User: Which surface of the target does this binder cover? The target is an antibiotic biosynthesis monooxygenase from Flavobacteriales, and the design is a 74-residue minibinder.

Target: MLTYWKNGQAPSAPFFAVIFVSKKTDELEGYAAMDDLLMNEAQKQMGFLGYSSVSNSEGGIFISYWASREAIDIWRKHTDHQVAKQKAPRQWYQYYLSIISEVSSVREFHKNIQAMAE

Starting design: SGAEEFMAEFENIGDMVRALRRMSNEELREMAAELDEVVEEAEQDPDGEGTRFLALFARNVIRHILRRRARAAQ

A model of the two together, with the target as the first chain:
Amino acid sequence: MLTYWKNGQAPSAPFFAVIFVSKKTDELEGYAAMDDLLMNEAQKQMGFLGYSSVSNSEGGIFISYWASREAIDIWRKHTDHQVAKQKAPRQWYQYYLSIISEVSSVREFHKNIQAMAE
Amino acid sequence: SGAEEFMAEFENIGDMVRALRRMSNEELREMAAELDEVVEEAEQDPDGEGTRFLALFARNVIRHILRRRARAAQ
């Protein structure tokens, strides 16, 4: 499953996306543990709406969705404070790109799930 | 507590992860139990968020180590 919506469906626009594109090194001590922790903590934050994620051997794209820019700022201040003390991100990434974008529209399609579930 | 002292010894989480990897399964389970107590105590402390965060991280590292060891034994 590539996308998770907190409320079961895509929210009404506008909302915000934080897009994180990365290529990882071979030095990933603690990466999976931190990723799990950050994901679990993000889902508890006020204003969190969901995420989309995909990765392969070259890197990954992780998108988190937020109701407001304020929610993003609060979340990022928290994570930057806790994670930066650990200095691990310099070891994990060969490259990363972080983008904050406003989502002005959204459309979602689900093929007939009853026909596919069989 | 022993878990709090252990975590405080490291300035780099990579070094902490490597130290945890040297522990036996029994030592890891004992550490995880102590970390659960640290999390509970830190949740009651208004200044405890940093400790809570680090304890949760260490607990997740232990879980990943034990899962990997169990899979390798198959």

Expert: It covers a mostly helical patch spanning target residues Glu29 to Glu41 and His78 to Trp92, using its second and fourth helices. All structures and binding effects here are computed rather than measured.

User: The first trial is R18Y+F53L+F57S. Binder Arg18 grazes target Glu29, Phe53 rests on target Met34, Leu37, Leu38 and Gln82, and Phe57 covers target Gly30, Ala33 and Met34. Is this a predicted gain in binding?

Expert: No, a large predicted loss, with no reliable placement of the binder. Removing both rings probably leaves the hydrophobic patch poorly covered, though no edit is isolated.

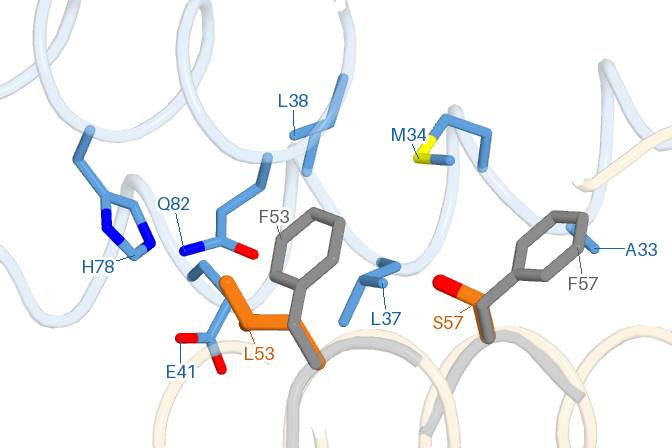
F53L and F57S are overlaid on the earlier pose, with old side chains gray, new ones orange and target residues, including Met34 and Leu37, blue. Each close-up shows one of several predicted models, with close polar atoms joined by dashes; some don't hold up in repeat predictions, and the text doesn't count them.

User: Binder Val17 leans on target Glu29. With V17I alone, would predicted binding stay the same?

Expert: Yes, about the same. Isoleucine keeps that contact, as suits a similar branched side chain. Binder Arg18 gains a salt bridge to target Glu29, without evident benefit.

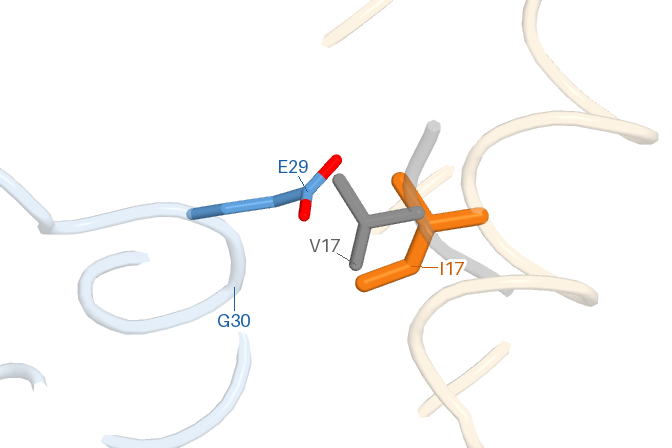
V17I is shown beside target Glu29 and Gly30.

User: Binder Asn60 touches target Ala33 and hydrogen-bonds to its backbone. Does N60W favour or disfavour the modelled complex?

Expert: It strongly disfavours it, leaving no dependable pose. Tryptophan is probably too bulky here and unable to reproduce the small amide's hydrogen bond.

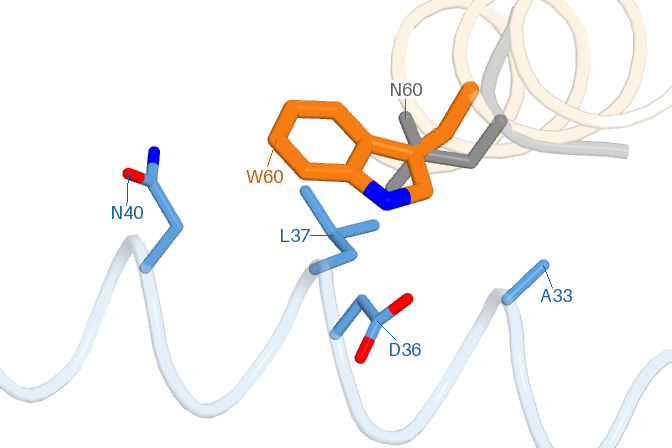
N60W appears with target Ala33, Asp36, Leu37 and Asn40.

User: E49M+F53G+F57Q replaces both of those phenylalanines and binder Glu49, which touches target His78 and lies near the like-charged Glu41. Should we expect a gain?

Expert: No, predicted binding falls sharply, and the pose is uncertain. Any relief of charge repulsion is probably outweighed by losing the rings and putting flexible glycine in a helix.

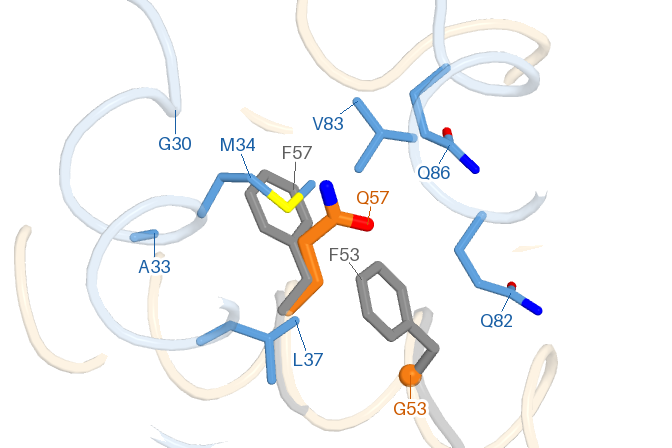
F53G and F57Q are overlaid on the earlier pose near target Ala33, Met34 and Leu37.

User: Binder Arg21 forms a salt bridge with target Glu29. Would R21L leave predicted binding unchanged?

Expert: Yes, essentially. Leucine makes no lasting contact, while binder Phe53 picks up target Val83. The salt bridge seems dispensable.

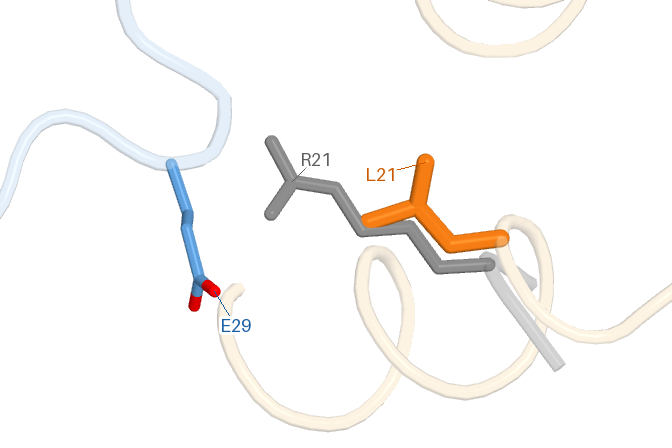
R21L is shown with target Glu29.

User: R18L+R21W+L56F changes both binder arginines near target Glu29, plus binder Leu56, which lies against target Leu37. Is complex formation favoured?

Expert: It is predicted to be heavily disfavoured, with no trustworthy pose. The larger rings may fit poorly, but their effects cannot be separated.

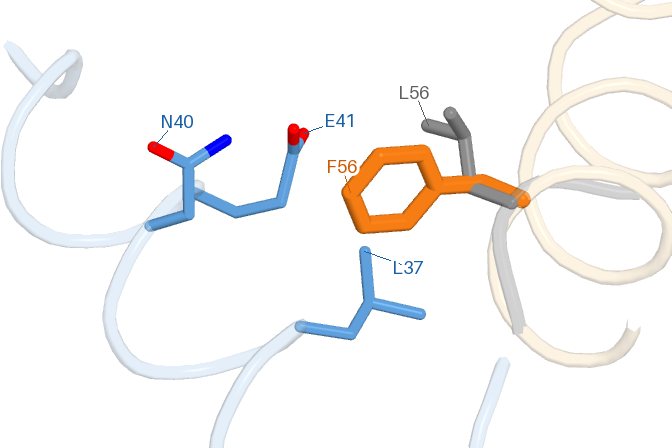
L56F is overlaid on the earlier pose beside target Leu37, Asn40 and Glu41.

User: In N12I+V17L+R21G, binder loop residue Asn12 has no steady partner, while Val17 and Arg21 meet target Glu29. Does this variant gain binding?

Expert: No, predicted binding drops. The pose shifts: binder Leu17 and Phe57 reach target Trp92, and binder His64 and Ile65 reach target Glu29. Binder Phe53 loses target Met34 and Leu38, which may be the real cost.

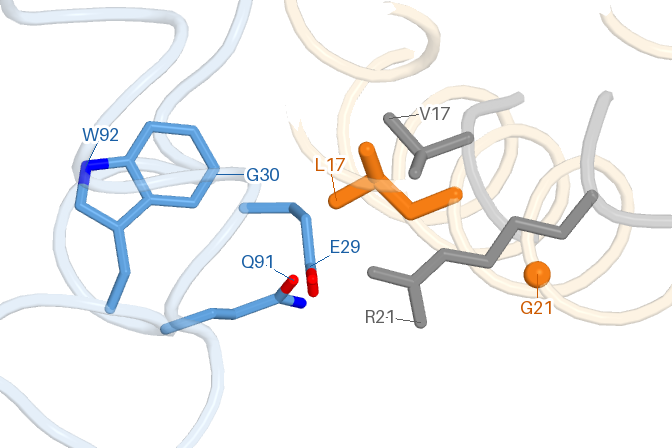
V17L and R21G appear with target Glu29, Gly30, Gln91 and Trp92.

User: Binder Arg52 pairs with target Glu41, close to the positive Lys44. If R52Y were the only difference, would binding hold steady?

Expert: No, it is predicted to decrease greatly, and no clear docking emerges. Neutral tyrosine cannot keep the salt bridge, suggesting that this charge pair matters.

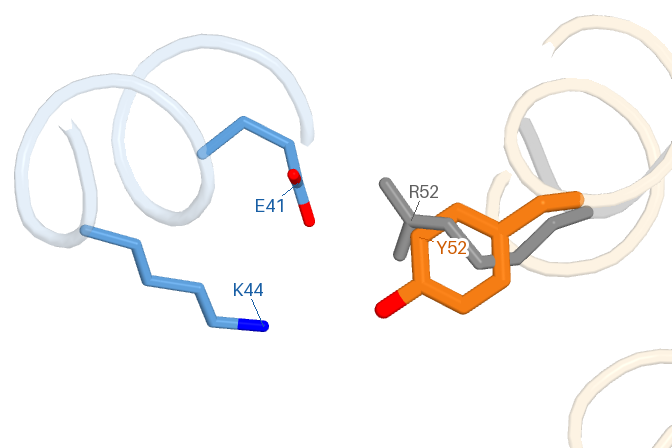
R52Y is shown beside target Glu41 and Lys44.

User: V17R replaces the binder valine resting on target Glu29. Is the modelled complex favoured or disfavoured?

Expert: Strongly disfavoured, with no reliable pose despite the opposite charges. Since isoleucine is tolerated, this position probably suits a compact nonpolar side chain.

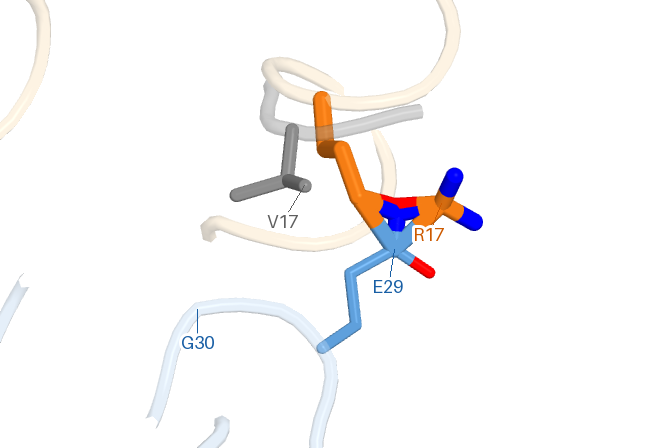
V17R appears next to target Glu29 and Gly30.

User: Binder Arg18 only brushes target Glu29. Should R18L count as a gain-of-binding edit?

Expert: No, it is neutral in the prediction. Leucine settles against target Glu29, but this peripheral contact apparently adds little.

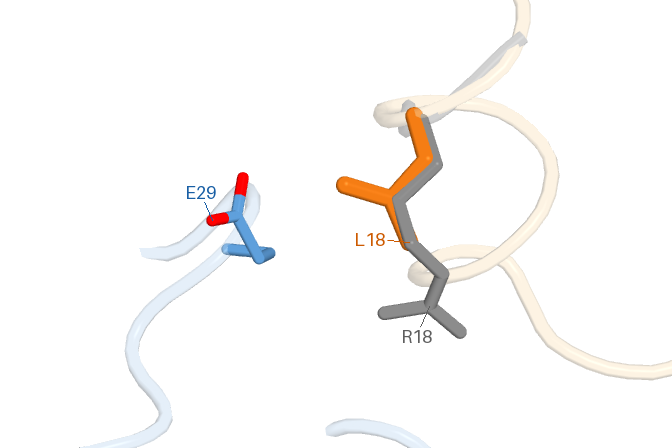
R18L is drawn with target Glu29.

User: E49P+F57Y+N60A alters binder residues touching target His78, Met34 and Ala33, respectively. Would binding remain the same?

Expert: No, predicted binding falls steeply, and the binder's placement is unresolved. Proline may disturb the helix, tyrosine adds a hydroxyl at a nonpolar contact, and alanine removes a hydrogen-bonding side chain. Any could contribute.

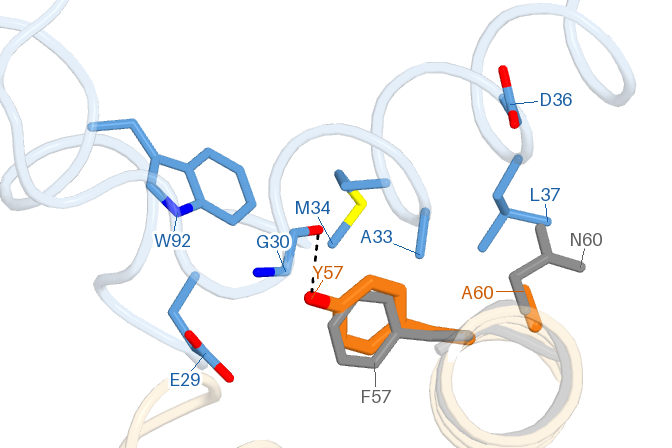
F57Y and N60A are shown near target Gly30, Ala33, Met34 and Asp36.

User: Binder His64 lies on target Ala32 and Ala33 and hydrogen-bonds to Asp36. Does H64D favour or disfavour complex formation?

Expert: It favours it in the prediction, and this becomes the working design. Asp64 hardly reaches the two alanines, but binder Arg63 now forms a salt bridge with target Asp36. The benefit may be indirect, with histidine's removal freeing Asp36 for a charged partner.

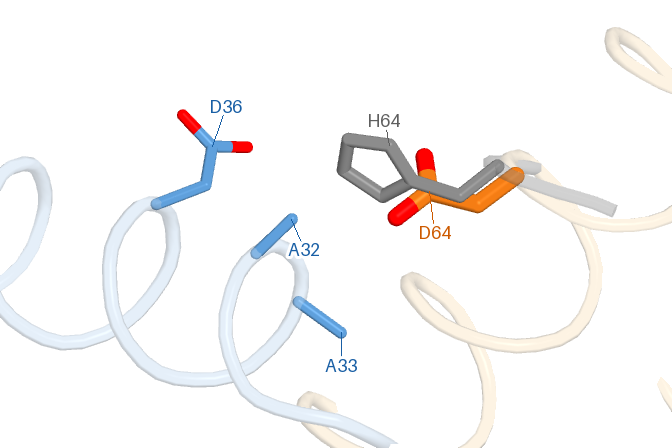
H64D appears with target Ala32, Ala33 and Asp36.

User: F53N replaces the binder ring lying against target Met34, Leu37 and Leu38. Is that a gain over the working design?

Expert: No, it is a large predicted loss, without a credible pose. This single edit points to Phe53 as an anchor, probably because it covers nonpolar surface that a small amide cannot.

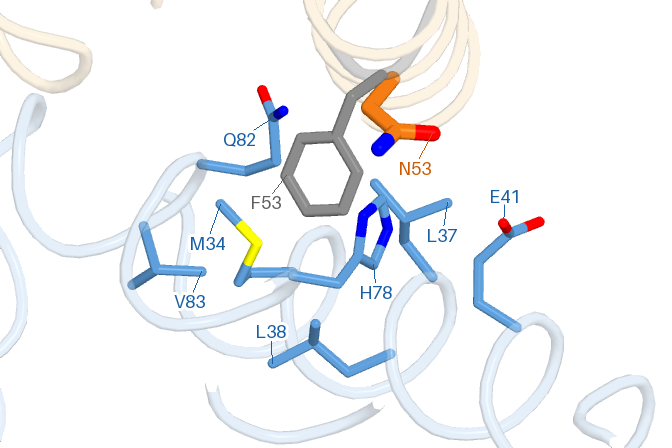
F53N is overlaid on the earlier pose among target Met34, Leu37, Leu38 and Gln82.

User: Binder Gly50 scarcely meets target Gln82. With G50D as the only change to the working design, would binding stay level?

Expert: No, predicted binding increases, and the edit is kept. Asp50 hydrogen-bonds to target His81 and Gln82, touches Lys85 and makes a backbone hydrogen bond with Gln86. Binder Ile13 gains target Pro89 and binder Phe53 gains target Gln86, while binder Glu49 loses target His78. The carboxylate probably helps by reaching polar partners that glycine cannot.

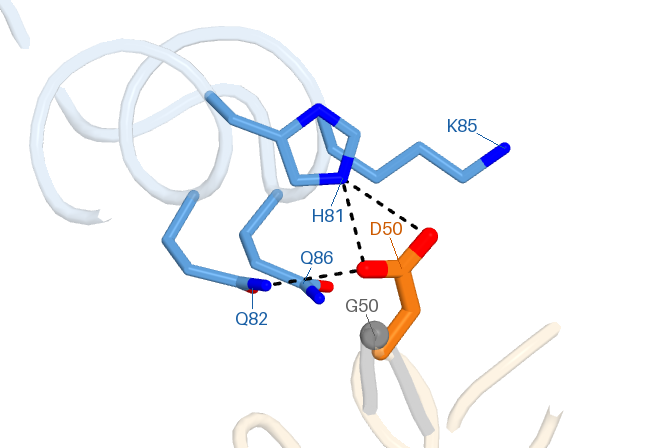
G50D is shown with target His81, Gln82, Lys85 and Gln86.

User: Binder Asn12 now touches target Lys87, Gly14 skims target Glu29 and Pro89, and Arg21 pairs with target Glu29. Is the complex favoured by N12D+G14F+R21K?

Expert: Yes, the prediction favours it, and all three edits join the working design. Phe14 nestles against target Glu29, Ala88, Gln91 and Trp92, Lys21 keeps the salt bridge, and Asp12 only grazes target Gln86 and Lys87. Binder Phe53 gains target His78, while binder Ile13 loses target Pro89 and binder Asp50 loses target Lys85 and Gln86. The new ring is a plausible contributor, but no variant isolates it.

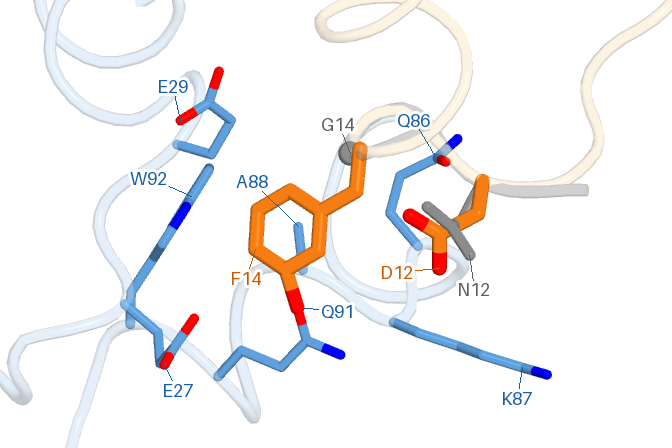
G14F and N12D appear near target Glu29, Lys87, Ala88, Gln91 and Trp92.

User: K21Q replaces the binder lysine paired with target Glu29. Is it expected to gain binding?

Expert: No, predicted binding is about equal, so Lys21 stays. Glutamine makes only glancing contact with Glu29, again suggesting that this salt bridge contributes little.

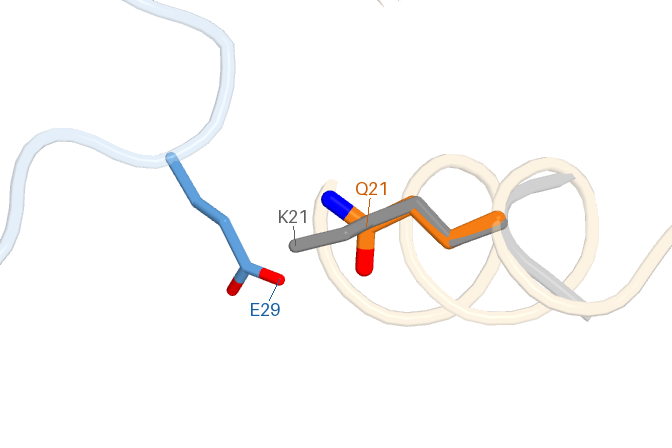
K21Q is drawn beside target Glu29.

User: Binder Leu56 sits against target Leu37. Would binding be unchanged by L56Y alone?

Expert: No, predicted binding decreases greatly, so Leu56 stays. Tyrosine still touches target Leu37 and adds a hydrogen bond to Asn40, while binder Phe53 gains target Glu41. These contacts do not explain the loss.

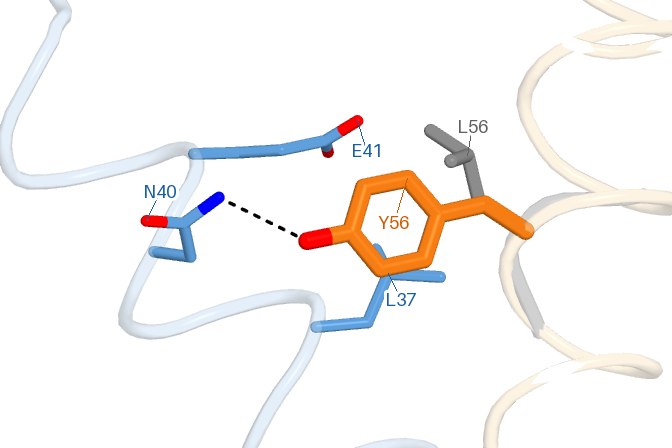
L56Y is shown with target Leu37, Asn40 and Glu41.

User: Which design is best overall?

Expert: The one carrying N12D+G14F+R21K+G50D+H64D. It is predicted to bind far better than the start, with a confidently modelled interface.

Final design: SGAEEFMAEFEDIFDMVRALKRMSNEELREMAAELDEVVEEAEQDPDGEDTRFLALFARNVIRDILRRRARAAQ

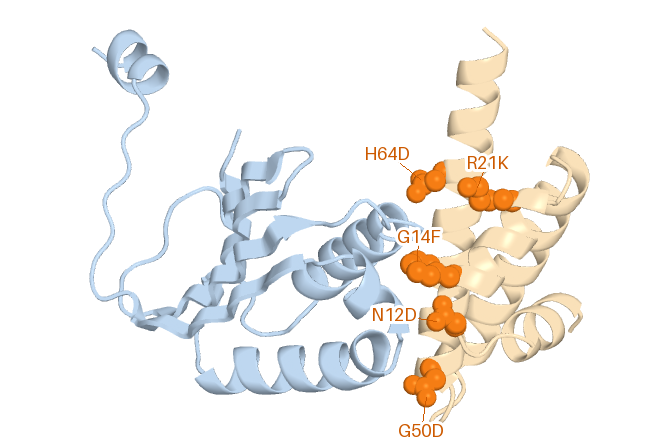
The final complex shows the target in pale blue and the binder in pale orange, with side chains that differ from the start as orange spheres.

User: What does this target want from a binder?

Expert: The predictions favour a hydrophobic centre on the binder's fourth helix: Phe53 against target Met34, Leu37 and Leu38, Leu56 on target Leu37, and Phe57 over target Gly30, Ala33 and Met34, though Phe57 is never edited alone. Around it they favour matched polar partners: binder Arg52 with target Glu41, Asn60 with the backbone of target Ala33, Asp50 with target His81 and Gln82, and Arg63 with target Asp36, a pairing that appears with aspartate at binder position 64.

On the binder's second helix, the favoured design places Ile13 and Phe14 by target Ala88, with the ring reaching target Trp92, and keeps position 17 compact and nonpolar. Binder positions 18 and 21 are more forgiving. The predictions argue against stripping the binder's central phenylalanines, placing arginine at 17, or introducing tyrosine at 52 or 56 or tryptophan at 60.